The target is a PqqD family protein from Bacillota.

Target sequence: MTKKDKAIQELCDSLGGDYKVQDIDLETCIYRDFGNGFDVEISGVYTTSQKKATIYLWCVGEGHYFQIVRIANGVARDEIGKVVEELFAYSEELIAQGYDSYEKVLAFLRQQREKKGRGVIAG

Starting nanobody, numbered sequentially along the chain: QVQLQESGGGLVQAGGSLRLSCAASGSIFRIIIMGWYRQAPGKQRELVAAIGSRGGIDYANSVKGRFTISRDNAANTVYLQMNSLKPEDTAVYYCNVEALTIDYEIYDYWGQGTQVTVSS

The two are predicted to dock like this:
Amino acid sequence: MTKKDKAIQELCDSLGGDYKVQDIDLETCIYRDFGNGFDVEISGVYTTSQKKATIYLWCVGEGHYFQIVRIANGVARDEIGKVVEELFAYSEELIAQGYDSYEKVLAFLRQQREKKGRGVIAG
Amino acid sequence: QVQLQESGGGLVQAGGSLRLSCAASGSIFRIIIMGWYRQAPGKQRELVAAIGSRGGIDYANSVKGRFTISRDNAANTVYLQMNSLKPEDTAVYYCNVEALTIDYEIYDYWGQGTQVTVSS
């Protein structure tokens, strides 16, 4: 086990038992499944030299159907837990608004991207 | 700015094989999905295969068992191995990349297309 492996595992342990170290997209990340069709990936934390995390809220489907719903960038290590709880609350808010399936969440995201004039897939 | 470099198309006899590749470069923070679409004359563009950054692979029913999509994350490159090619596979094949750029916005990028022609 490298110094890198120990550092990320110590951070993961400090966040609590719902968090796991996991390789995602060939990067060692901290991961938590919310159990509601959304999960979080905490990246940029696999070494002690990385002081800021990027936290991704994902909506999870089957096959290639994983989509980024929200990104919290530049999160200080001592703020990670708080930001994850805010992302959980947001995922619950989406569900309460009726976005309770991958297809509905994708439609929501596509609409938001169209309003900004980007993210539209032709065809 | 993101650029896609496609290669590997051409003319092949039925039953033959081709391998397409598409390398993405530029101001990419993270690839989300990479894949291939195709468009034959007089037809709508259709998904052929896609591979997501968190795993997950999808194929059009017409190519399952014959085509294999794979990616090289270190090189931001996607490959489509096309075996047992049929005349019905004749089309322009377009690389598609959905990526998070360094401005933390998500964009879709399309290659210029590469012709695949399968003769009888």
């Amino acid at each position: 086990m490298t110094k890198k492996d120990k550092a990320i595992q110590e951070l993961c342990d400090s966040l609590g038992g719902d968090y796991k170290v996991q390789d995602i997209d060939l990067e060692t990340c901290i991961y938590r499944d919310f159990g509601n069709g959304f999960d979080v990936e905490i990246s940029g934390v696999y070494t002690t030299s990385q002081k800021k995390a990027t936290i991704y809220l994902w909506c999870v489907g089957e096959g290639h159907y994983f989509q980024i719903v929200r990104i919290a960038n530049g999160v200080a290590r001592d703020e990670i837990g708080k930001v994850v709880e805010e992302l959980f609350a947001y995922s619950e808010e989406l569900i309460a608004q009726g976005y309770d399936s991958y297809e509905k969440v994708l439609a929501f995201l596509r609409q938001q991207r169209e309003k900004k004039g980007r993210g539209v897939i032709a065809g | 700015q993101v650029q896609l470099q496609e290669s590997g198309g051409g003319l092949v006899q039925a039953g033959g094989s081709l391998r397409l590749s598409c390398a993405a470069s530029g101001s990419i923070f993270r690839i989300i999905i990479m894949g291939w679409y195709r468009q034959a004359p007089g037809k709508q563009r259709e998904l052929v295969a896609a591979i997501g950054s968190r795993g997950g692979i999808d194929y059009a029913n017409s190519v399952k068992g014959r085509f294999t999509i794979s990616r090289d994350n270190a090189a931001n490159t996607v490959y489509l191995q096309m075996n047992s090619l049929k005349p019905e596979d004749t089309a322009v094949y377009y690389c598609n990349v959905e990526a998070l750029t360094i401005d933390y916005e998500i964009y879709d990028y399309w290659g210029q297309g590469t012709q695949v022609t399968v003769s009888s």

Every structure and effect described here is a computed prediction, with nothing measured in the lab.

The first candidate changes the nanobody's arginine 30 to serine, and is predicted to bind far more weakly. From CDR1, Arg30 forms salt bridges with the target's Asp25 and Glu41 and lies against its Tyr56. Serine has neither the charge nor the reach for this, which probably explains why no reliable binding mode emerges.

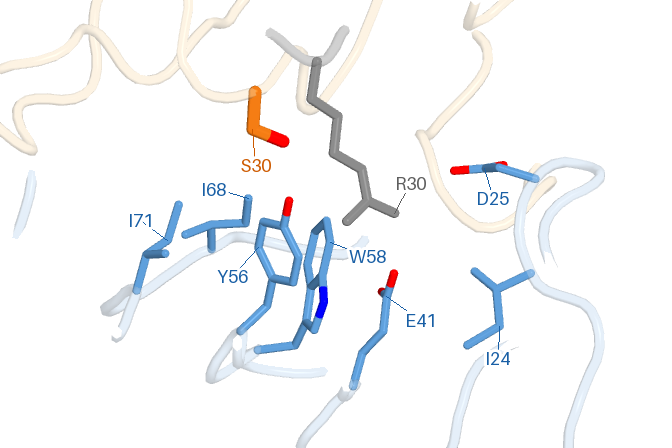
Arginine 30 to serine near the target's Asp25, Glu41 and Tyr56, with the old side chain gray, the new one orange and target residues blue. In every panel, a dashed line is a polar contact in that particular model; only those that persist from model to model count as bonds in the text.

Mutating arginine 54 to tyrosine, in CDR2, is predicted to be highly damaging. Arg54 pairs with the target's Asp39 while resting against Ile24, Trp58 and Phe66. A ring might suit those greasy neighbors but cannot supply the salt bridge, and the variant has no dependable placement.

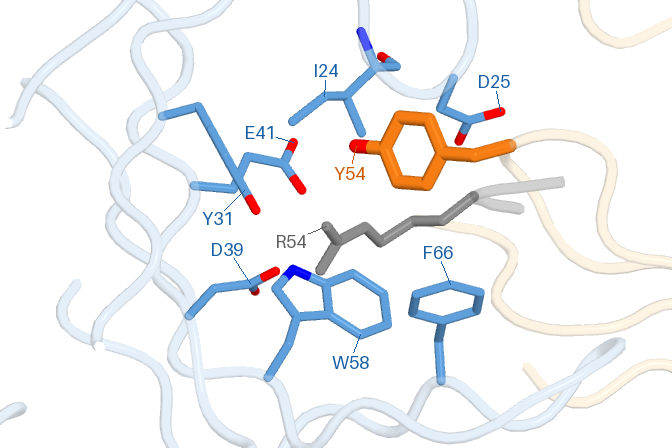
Arginine 54 to tyrosine, overlaid on the earlier pose, with the target's Ile24, Asp39, Trp58 and Phe66.

With aspartate 108 to glutamine, in CDR3, predicted binding is essentially unchanged. The aspartate only grazes the target's Val120 and Ile121, and glutamine makes no lasting contact, so there seems little to lose here. The starting design remains the incumbent.

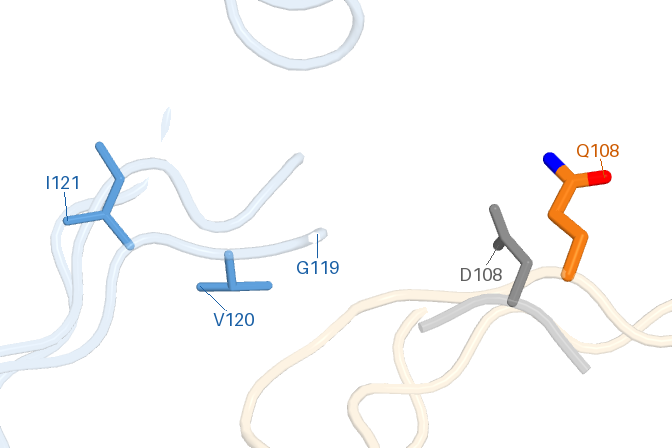
Aspartate 108 to glutamine beside the target's Val120 and Ile121.

The next candidate combines serine 53 to threonine, arginine 54 to glutamate and leucine 100 to phenylalanine. The predicted effect is strongly negative. In the incumbent, Ser53 sits against the target's Asp25, and Leu100 of CDR3 against its Ile71. Putting an acid where Arg54 meets the target's Asp39 is an obvious suspect, but with three mutations and no trustworthy pose, blame cannot be assigned.

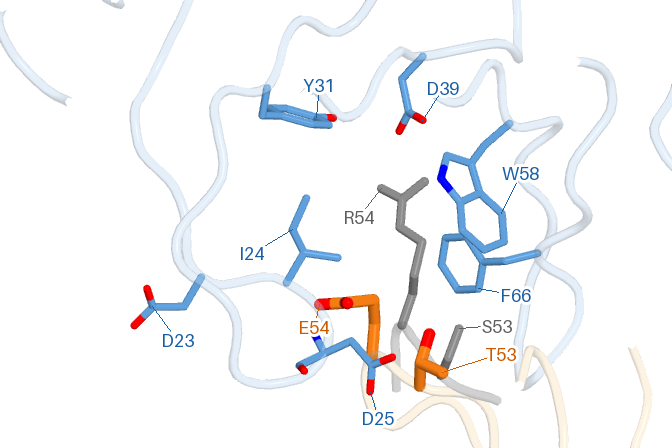
Arginine 54 to glutamate and serine 53 to threonine, overlaid on the earlier pose, near the target's Asp25 and Asp39.

Arginine 54 to tryptophan sharply reduces predicted binding, and the docking becomes uncertain. As with tyrosine, extra aromatic surface for the target's Trp58 and Phe66 apparently cannot replace a flexible, positive side chain that reaches Asp39.

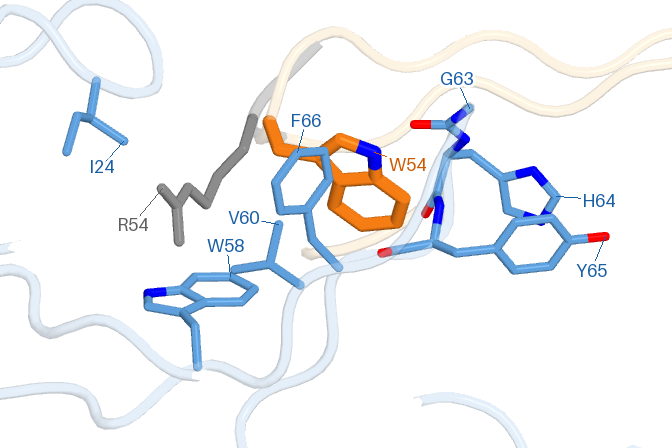
Arginine 54 to tryptophan, overlaid on the earlier pose, near the target's Ile24, Trp58 and Phe66.

For arginine 30 to valine, the prediction is much weaker binding, without a settled pose. Valine offers nothing to the target's Asp25 and Glu41. Small polar and small hydrophobic replacements have now fared alike, suggesting that length and charge are what count.

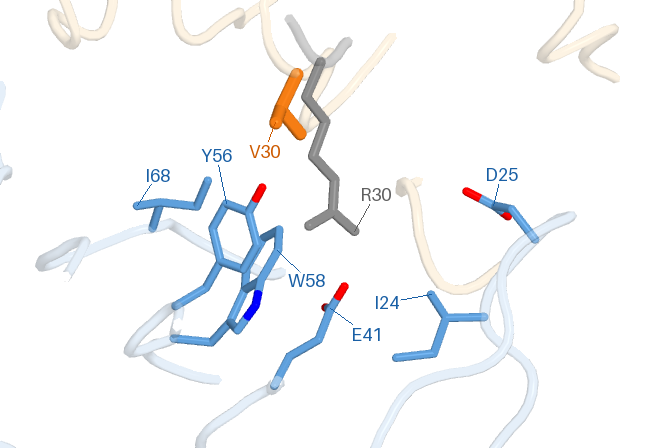
Arginine 30 to valine with the target's Asp25, Glu41 and Tyr56.

Tyrosine 104 to isoleucine, in CDR3, is predicted to be advantageous. Tyr104 lies against the target's strand residues Ile71 and Asn73 and hydrogen-bonds to the latter. Isoleucine keeps both packing contacts without the hydrogen bond, and the nanobody's Leu100 now also reaches the target's Tyr56. Nonpolar fit seems to matter more here than that bond. This candidate becomes the incumbent.

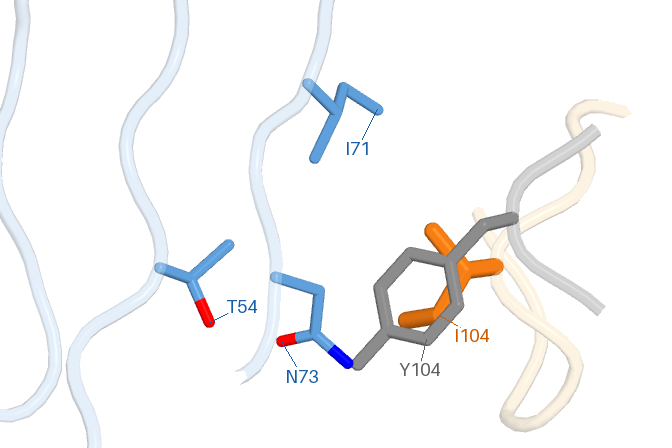
Tyrosine 104 to isoleucine beside the target's Thr54, Ile71 and Asn73.

On this background, leucine 100 to asparagine has a large negative predicted effect. Leu100 covers the target's Tyr56 and Ile71, and a polar amide is presumably a poor partner for that hydrophobic patch. No convincing complex is found.

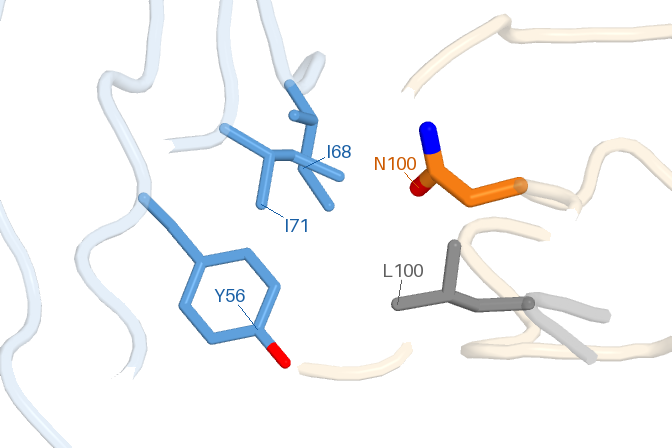
Leucine 100 to asparagine near the target's Tyr56, Ile68 and Ile71.

Together, serine 53 to aspartate, arginine 54 to histidine and isoleucine 106 to leucine are predicted to be very damaging. The first puts an acid by the target's Asp25, the second removes the arginine serving its Asp39, and the third reshapes a CDR3 side chain that meets its Ile68. Any could contribute, and the pose is too uncertain to tell.

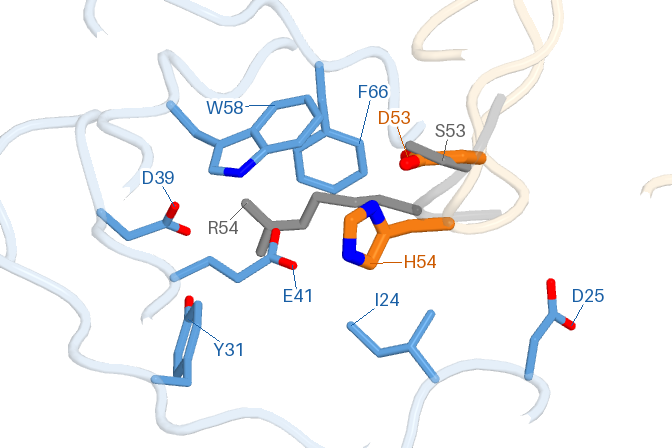
Arginine 54 to histidine and serine 53 to aspartate near the target's Asp25, Asp39 and Trp58.

A candidate carrying arginine 30 to histidine, isoleucine 32 to valine and arginine 54 to proline is predicted to bind far more weakly. Ile32, in CDR1, normally leans on the target's Ile68. Losing both arginines is probably enough to explain the lack of a credible pose, so this says little about valine.

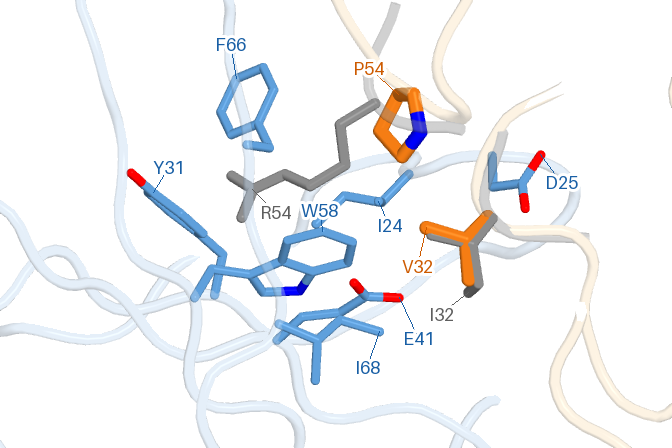
Arginine 54 to proline and isoleucine 32 to valine, overlaid on the earlier pose, with the target's Ile24, Trp58, Phe66 and Ile68.

Combining arginine 54 to tyrosine, leucine 100 to methionine and isoleucine 104 to valine greatly reduces predicted binding. This time the nanobody docks differently. Tyr54 hydrogen-bonds to the backbone of the target's His64 and Phe66 and touches Tyr65 and Gly123. Met100 moves to the target's Leu109, Gln112 and Arg113, and Val104 to its Phe108, Gln112 and Lys116. These new contacts evidently do not make up for the original ones, and the incumbent stands.

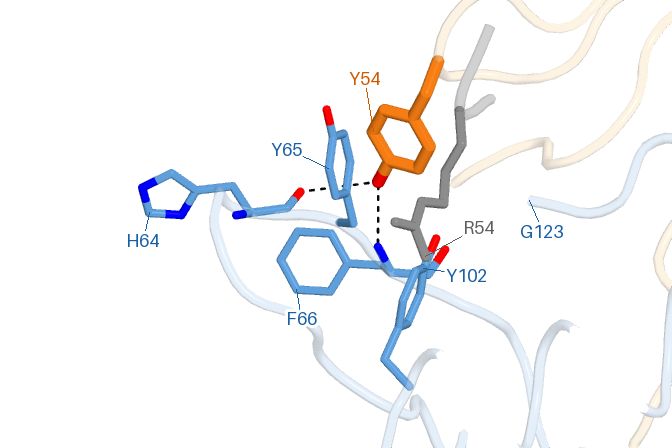
Arginine 54 to tyrosine, with the old binder overlaid on the new pose, near the target's His64, Tyr65, Phe66 and Gly123.

Next come arginine 30 to glutamine, glycine 56 to leucine and isoleucine 104 back to tyrosine, with a strongly negative predicted effect. Glutamine cannot form salt bridges with the target's Asp25 and Glu41, and leucine adds bulk where Gly56 of CDR2 just brushes its His64. The reversion also gives up an earlier gain. Without a reliable pose, their shares are unknown.

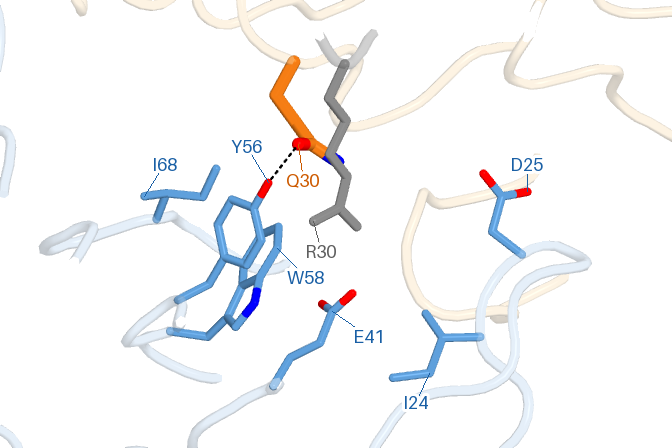
Arginine 30 to glutamine with the target's Asp25, Glu41 and Tyr56.

Arginine 54 to glutamate, glycine 56 to alanine and aspartate 58 to glutamate, all in CDR2, leave predicted binding much reduced. The nanobody's Asp58 touches and hydrogen-bonds to the target's Tyr65, an arrangement a longer acid might disturb. The charge reversal facing the target's Asp39 is the likelier culprit, though it is not isolated and the placement is again unreliable.

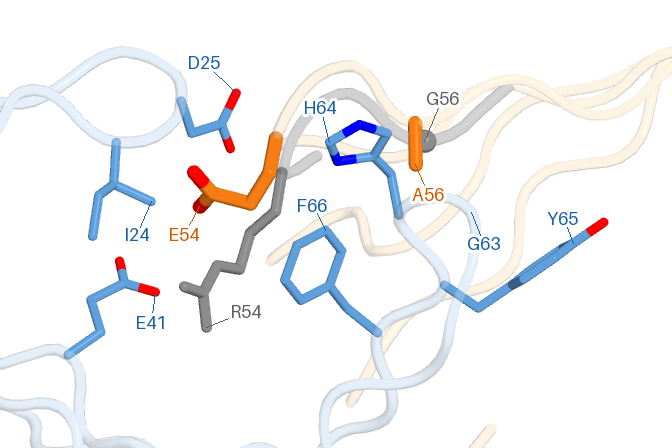
Arginine 54 to glutamate and glycine 56 to alanine, overlaid on the earlier pose, near the target's Ile24, His64 and Phe66.

With phenylalanine 29 to arginine, isoleucine 33 to serine and isoleucine 104 to tryptophan, the nanobody is predicted to bind more tightly. Trp104 retains the target's Ile71 and Asn73 and extends to Thr54, as a broad ring plausibly would. In CDR1, Phe29 only skims the target's Thr54, Tyr56 and Asn73, and Arg29 has no persistent partner. Ser33 lightly touches the target's His64, where the incumbent's Ile33 has no stable contact.

The pose also shifts. The nanobody's Ile32 gains the target's Trp58 and its Ala50 gains His64, while its Asp58 trades Tyr65 for a hydrogen bond to the His64 backbone and its Arg54 lets go of Ile24. No single mutation can take the credit, and all three pass into the new incumbent.

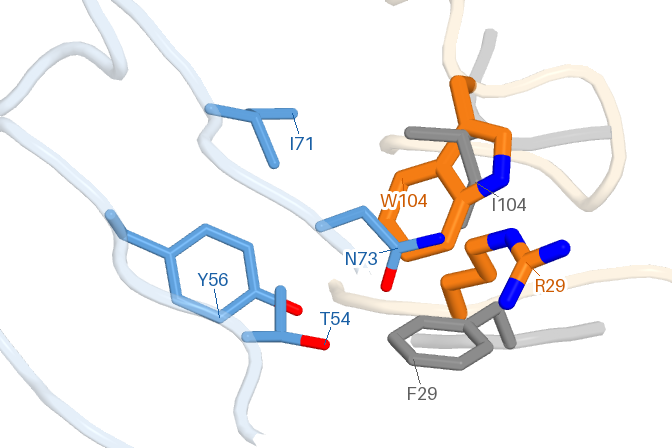
Isoleucine 104 to tryptophan and phenylalanine 29 to arginine with the target's Thr54, Tyr56, Ile71 and Asn73.

Glutamate 98 to aspartate, in CDR3, is predicted to be tolerated, making no real difference. Both acids hydrogen-bond to the target's Gln67, so the shorter reach seems sufficient. The incumbent keeps its glutamate.

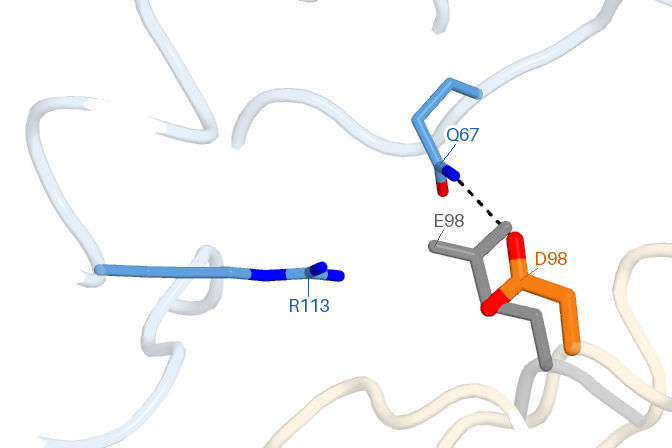
Glutamate 98 to aspartate near the target's Gln67 and Arg113.

The best design overall therefore differs from the start by Arg29, Ser33 and Trp104. It is predicted to bind far more tightly than the starting nanobody, although its modelled interface is only moderately certain.

Final sequence: QVQLQESGGGLVQAGGSLRLSCAASGSIRRIISMGWYRQAPGKQRELVAAIGSRGGIDYANSVKGRFTISRDNAANTVYLQMNSLKPEDTAVYYCNVEALTIDWEIYDYWGQGTQVTVSS

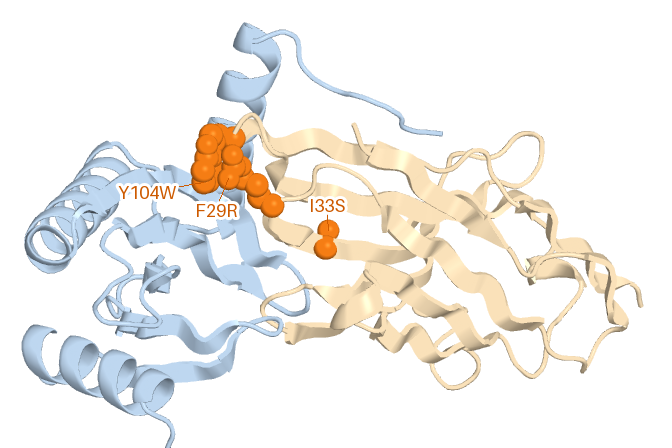
The final complex, with the target pale blue, the nanobody pale orange and side chains that differ from the start as orange spheres.

For this target, the predictions favor two long, positive side chains: Arg30 for the target's Asp25 and Glu41, and Arg54 for its Asp39 beside Trp58 and Phe66. They also favor hydrophobic cover for the target's strands, with Leu100 on Tyr56 and Ile71, and isoleucine or tryptophan at nanobody position 104 on Ile71 and Asn73, the tryptophan tested only alongside other mutations. Either acid at nanobody position 98 serves the target's Gln67.

Other contacts in the best design are not tested individually. The nanobody's Ile32 and Ile106 meet the target's Ile68, its Asp58 engages His64, its framework Arg71 pairs with Asp25, and its Glu105 pairs with Lys116 and Arg118. Nanobody positions 29 and 108 look peripheral. What the predictions argue against is a polar amide at position 100 and, most consistently, giving up Arg30 or Arg54.